Mutating a minibinder against NADPH-dependent 7-cyano-7-deazaguanine reductase

The bacterial target, possibly one domain of the enzyme, had the sequence: MSDTASFRDTLEVFENPAPTRNFTIEHHCPEFTSVCPKTGQPDYGTIVFTYVPDRVCVELKSLKMYLQKFRNEGIFYEQVTNRILDDFVAVVQPRKVTVESKWTPRGGLNSNIIVTYPDEA

The starting binder, of 69 residues, had the sequence: GEDEDEEFERELDRFIEQFVENRDQTYIYFDDPNNPPPGNDDPDGTYRLDLEGMSREEIRRYLRRFLRA

The site combined a largely nonpolar patch (target Phe14, Pro17, Phe23, Ile25 and Leu60) with a strand edge running from target Thr24 to His28. The binder laid its first helix across the patch, paired its first strand with that edge, and reached target Ala18 and Arg21 with its C-terminal end. All structures, gains, losses and ties described here were computed, not measured.

The first step combined E11R, F15Y and T26Y. Binder Glu11 lay against target Glu15 and Pro17, Phe15 against target Phe14, Pro17, Phe23, Ile25 and Cys57, and Thr26 hydrogen-bonded to target His27. This variant's binding was predicted to be far weaker than that of the starting design. No reliable complex emerged, though a buried hydroxyl at 15 or crowding at 26 could have been responsible.

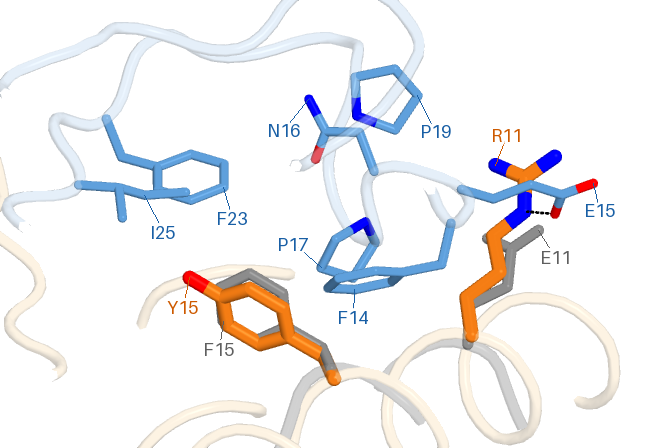
F15Y and E11R near target Phe14, Glu15, Pro17 and Phe23, with old side chains gray, new ones orange and target residues blue. Only one of the repeated predictions is pictured each time, with dashes for its possible hydrogen bonds; the text goes by what most predictions agree on, which may be fewer bonds.

The second step made F15M alone, replacing the ring in the middle of the patch. The predicted effect on binding was favorable, and this variant became the running best. Met15 kept target Phe14, Pro17 and Phe23 while giving up Ile25 and Cys57. A flexible chain perhaps fitted this space more comfortably than a rigid ring.

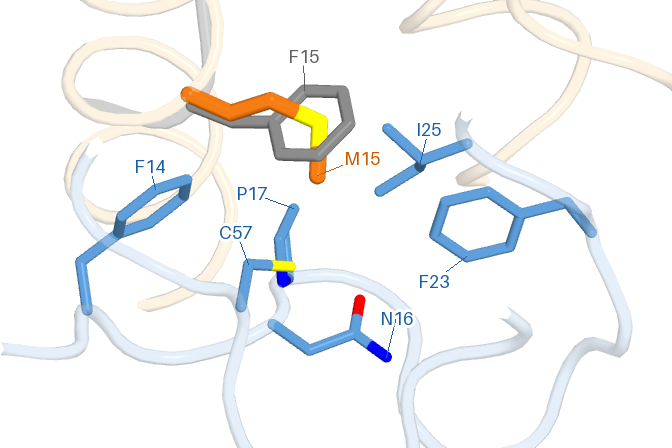
F15M among target Phe14, Pro17, Phe23, Ile25 and Cys57.

Next came Q18H, T26Y and Y27E. Binder Gln18 touched target Phe14 and hydrogen-bonded to Glu59 and the Leu60 backbone, Thr26 held target His27, and Tyr27 lay over target Glu26 and His28. On the prediction, this variant may well bind far less tightly than the running best. Its placement was uncertain, but Glu27 could have been repelled by target Glu26, and position 26 again carried a large ring.

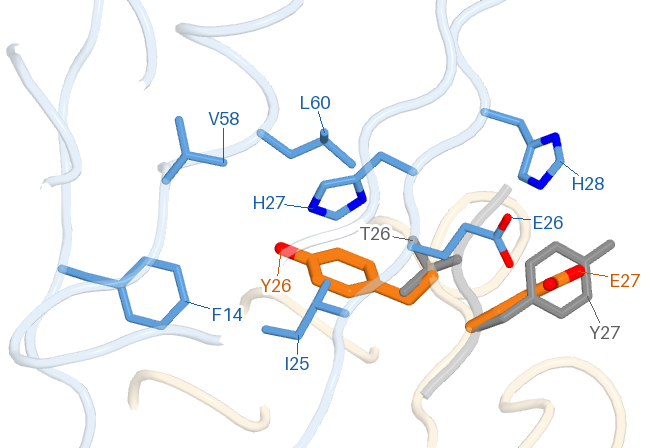
T26Y and Y27E beside target Glu26, His27 and His28.

The fourth step joined L12E, Q18E, T26V and F30H. Besides Gln18 and Thr26, it replaced binder Leu12, which grazed target Pro17, and Phe30, which rested on target Phe23. Computationally, this binder bound much less favorably than the running best. Glu18 put a negative charge beside target Glu59, Val26 could not hydrogen-bond to target His27, His30 only brushed target Phe23, and Glu12 made no lasting contact. Any of these might have contributed.

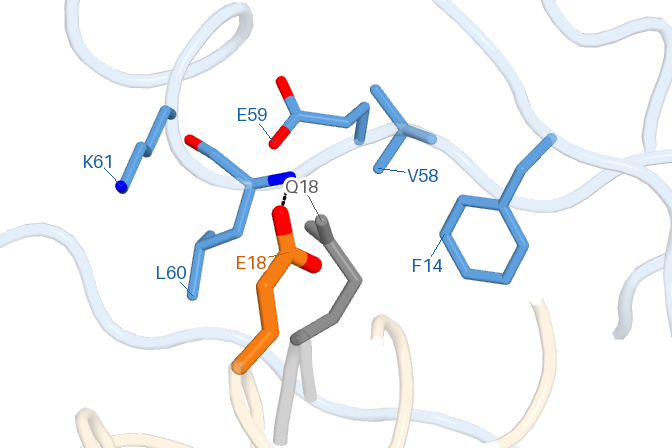
Q18E near target Phe14, Glu59 and Leu60.

F8Y then added a hydroxyl to the binder ring stacked on target Pro17. Binding was predicted to be weaker than that of the running best. Tyr8 still met the proline, but binder Gln18 traded its hydrogen bond to target Glu59 for one to the Val58 backbone, and binder Phe19 left target His27. The helix may have shifted, although the local contact did not explain the loss.

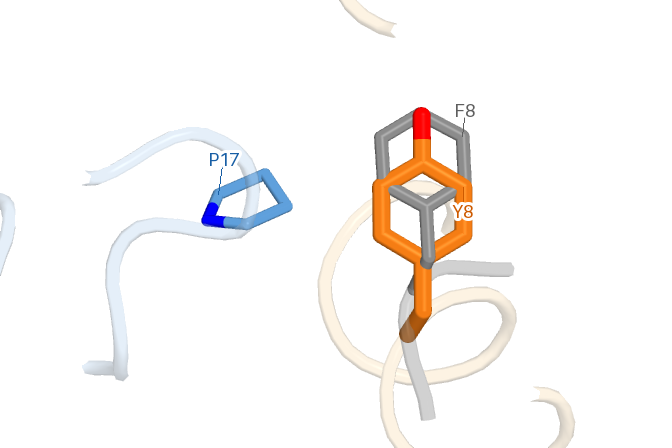
F8Y against target Pro17.

The sixth step combined F8Q, L12F, F19L and T26F. Binder Phe8 and, marginally, Leu12 met target Pro17, Phe19 covered target Ile25 and His27, and Thr26 bonded to that histidine. The computed effect was strongly unfavorable. With no dependable structure, the loss of two interface rings and the added bulk at 26 remained only candidate causes.

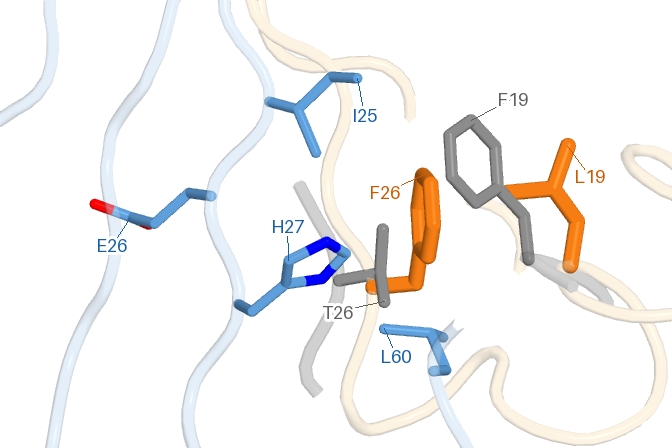
T26F and F19L near target Ile25, His27 and Leu60.

The seventh step introduced E11R, Q18V, Q25N and D32N. Binder Glu11 faced the like charge of target Glu15, Gln18 bonded to target Glu59 and Leu60, Gln25 paired with the target His28 backbone and touched Pro30, and Asp32 had no stable partner. The modelling suggested that this variant may well bind more tightly than the running best, and all four mutations were carried forward. Arg11 formed a salt bridge with target Glu15, and Val18 nestled against target Phe14, Glu59 and Leu60. Asn25 kept the backbone pairing, while Asn32 stayed free. Charge matching and nonpolar packing were plausible, though unseparated, sources of the gain.

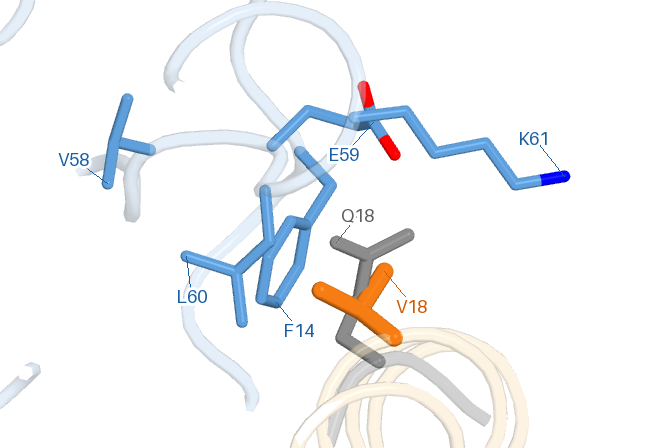
Q18V beside target Phe14, Glu59 and Leu60.

D5E, R11L, D50P and R68Y followed. Binder Asp5 and Asp50 had no regular target contact, Arg11 held the new salt bridge, and the Arg68 backbone bonded to target Arg21. Computationally, this binder bound comparably to the running best, which was retained. Leu11 still lay on target Glu15 and Pro17, Tyr68 grazed target Arg21, and binder Arg48 gained a salt bridge with target Glu26. Removing the acid at 11 may therefore have mattered more than supplying a base.

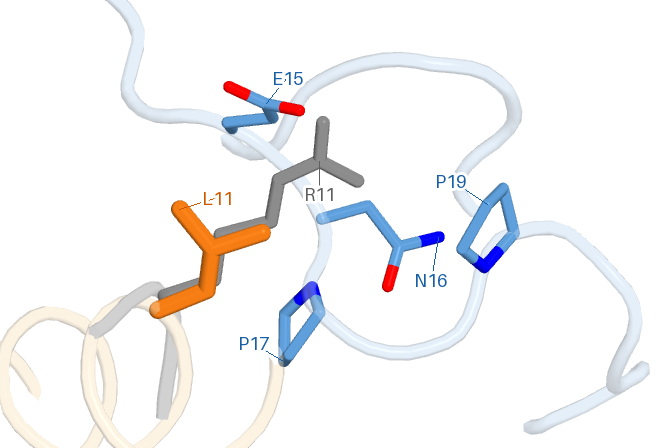
R11L near target Glu15 and Pro17.

The ninth step made F8Q, Y27A and L67R. Binder Phe8 covered target Pro17, Tyr27 covered target Glu26 and His28, and Leu67 sat against target Ala18 and Phe23. Predicted binding was far weaker than that of the running best. Gln8 hydrogen-bonded to the proline's backbone instead of stacking, Ala27 kept only the strand pairing, and Arg67 lost hold of the target. Shedding so much nonpolar contact was the likely cost.

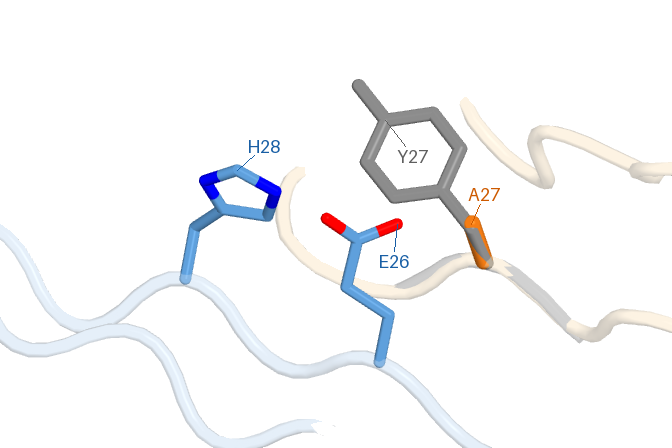
Y27A beside target Glu26 and His28.

The tenth step combined E7N, R10N, R14N and L67E. Binder Glu7 lay near target Glu15, Arg10 had no consistent partner, Arg14 leaned on target Phe14, and Leu67 met target Ala18 and Phe23. The predicted effect was markedly unfavorable. Asn7 and Asn14 made only glancing contacts, and Asn10 and Glu67 none that persisted. Both charges had now disengaged position 67, suggesting a need for hydrophobicity there, although neither was tested alone.

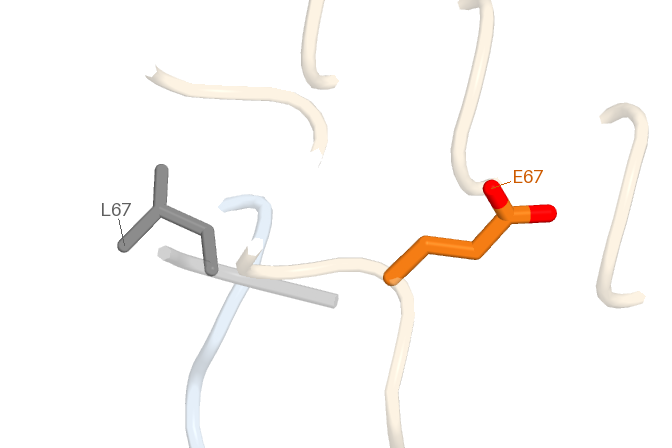
L67E, with the old binder laid onto the new pose and no target residue close enough to be drawn.

Then came N22F, Y27T and F66Q. Binder Asn22 touched target Leu60, Tyr27 lay along target Glu26 and His28, and Phe66 skimmed target Arg21. By computation, this variant may well bind more tightly than the running best, which it replaced. Phe22 spread over target Leu60 and Lys61, binder Phe19 also reached Leu60, and the Gln66 backbone bonded to target Arg21. Thr27, a good strand former, kept just the backbone pairing. Fuller burial of target Leu60 probably helped, and the tyrosine ring at 27 appeared dispensable.

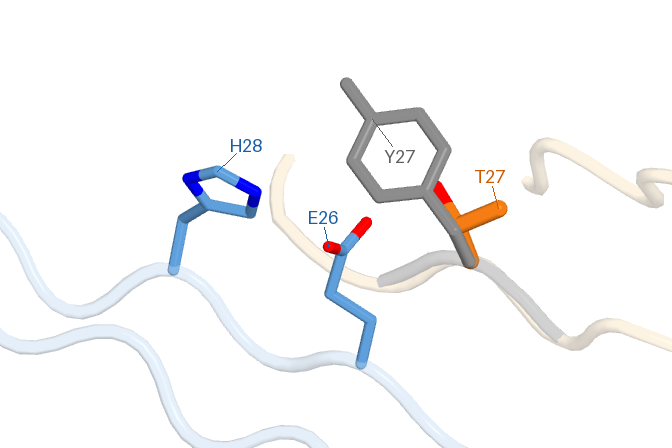
Y27T beside target Glu26 and His28.

The twelfth step was Y29L alone. Binder Tyr29 paired with the target Thr24 backbone, packed against Thr24 and Glu26, and hydrogen-bonded to the latter. The modelled binding was comparable to that of the running best, and the mutation was not kept. Leu29 preserved both contacts with target Thr24, while a salt bridge from binder Arg48 may have made up for the lost bond to target Glu26.

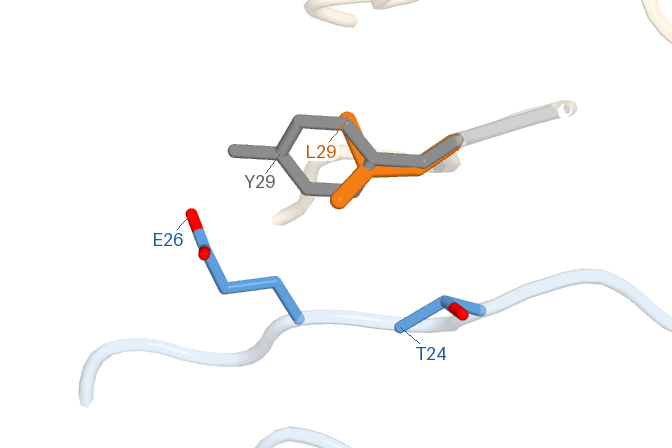
Y29L near target Thr24 and Glu26.

F8I, N25Y and N32Y were tried next. Binder Phe8 stacked on target Pro17, Asn25 paired with and touched target His28, and the Asn32 backbone by now bonded to target Arg21. This variant's binding was predicted to fall below that of the running best. Tyr25 kept the pairing and reached target Pro30, and Tyr32 hydrogen-bonded to target Arg21, but Ile8 scarcely met Pro17. A branched chain may have been a poor substitute for the flat ring.

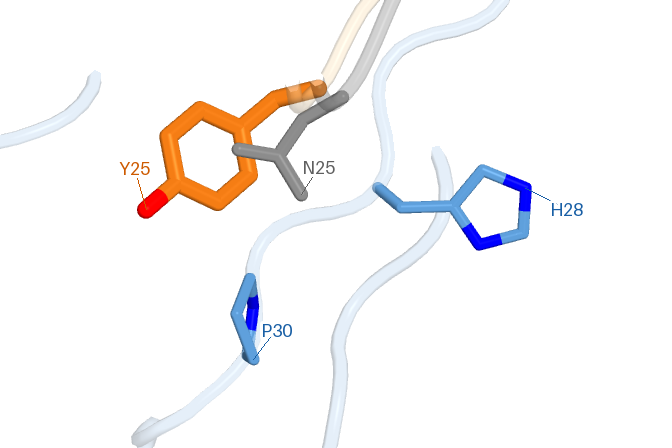
N25Y near target His28 and Pro30.

The fourteenth step joined V18L, F22Y, N25D and Y29K. Binder Val18 and Phe22 shared target Leu60, Asn25 met target His28, and Tyr29 spanned target Thr24 and Glu26. The predicted effect was unfavorable. Tyr22 and Asp25 reproduced the earlier contacts, whereas Leu18 lost target Leu60 and Lys29 retained only its backbone pairing. The reduced packing was a plausible cause.

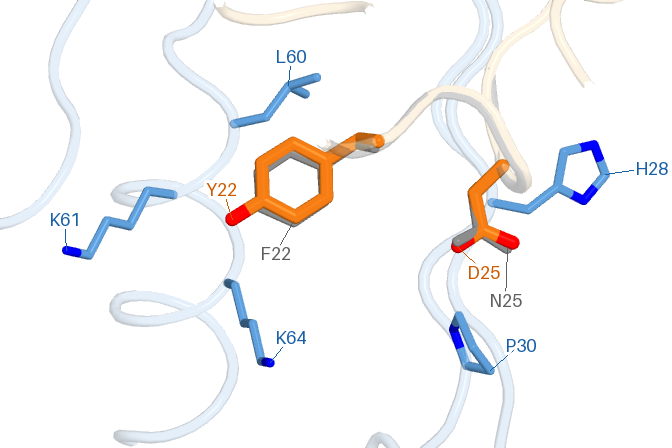
N25D and F22Y near target His28, Leu60 and Lys61.

The following step made M15L, F22N, I28W and F30S. Binder Met15 sat in the patch, Phe22 covered target Leu60 and Lys61, Ile28 lightly touched target Phe23 to Ile25, and Phe30 rested on target Phe23. According to the models, this variant may well bind far less tightly than the running best. Leu15 kept the same partners and Trp28 reached target Phe23, but Ser30 detached, Asn22 lost target Lys61, and binder Val18 slipped off target Glu59 and Leu60. Removing two rings probably outweighed the one added.

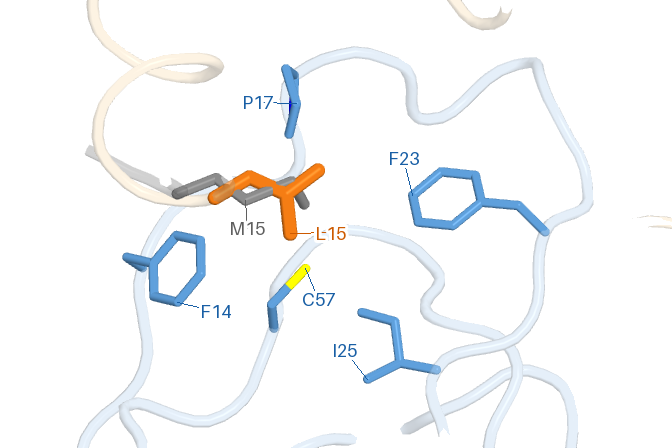
M15L among target Phe14, Pro17, Phe23 and Ile25.

The sixteenth step combined E9L, I28V and E57D. Binder Glu9 and Glu57 had no lasting target contacts, and Ile28 only skirted the target strand. Computationally, this binder bound about as well as the running best, which stayed in place. Val28 still brushed target Phe23 and Thr24, and the other two remained unengaged, as might be expected of peripheral positions.

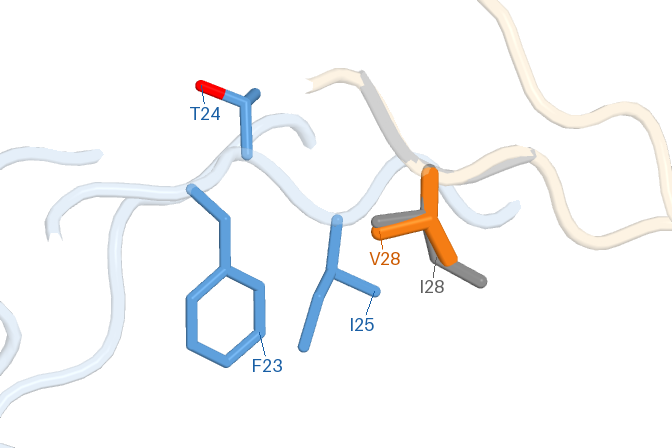
I28V near target Phe23, Thr24 and Ile25.

The best design overall came from the eleventh step and carried E11R, F15M, Q18V, N22F, Q25N, Y27T, D32N and F66Q. It had a confidently modelled interface and was predicted to bind far better than the start. Its sequence was: GEDEDEEFERRLDRMIEVFVEFRDNTTIYFDNPNNPPPGNDDPDGTYRLDLEGMSREEIRRYLRRQLRA

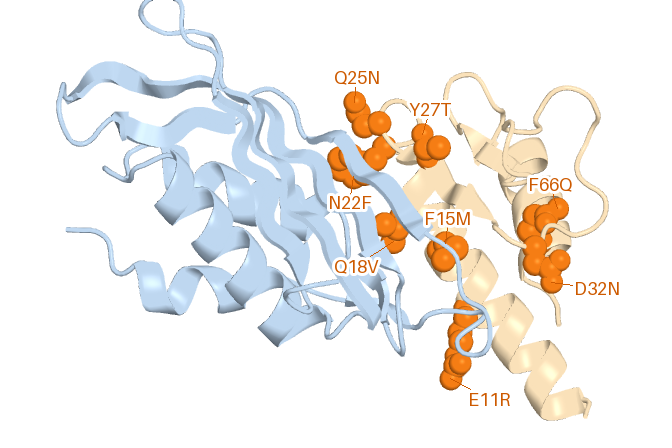
The whole final complex, with the target pale blue, the binder pale orange and side chains that differ from the start as orange spheres.

The predictions favored a continuous nonpolar face on the binder: Phe8 on target Pro17, flexible Met15 among target Phe14, Pro17 and Phe23, and Val18, Phe19 and Phe22 around target Leu60, with Phe30 and Leu67 covering target Phe23. They also favored backbone pairing through binder positions 25, 27 and 29, a small hydrogen-bonding Thr26 against target His27, and arginine or leucine at 11 beside target Glu15. Binder position 27 needed no ring, and 29 accepted leucine. They disfavored replacing Phe8, even with tyrosine, and, on the weaker evidence of combined mutations, replacing Thr26, placing polar residues at 30 or charges at 67, and setting acids next to target Glu26 or Glu59.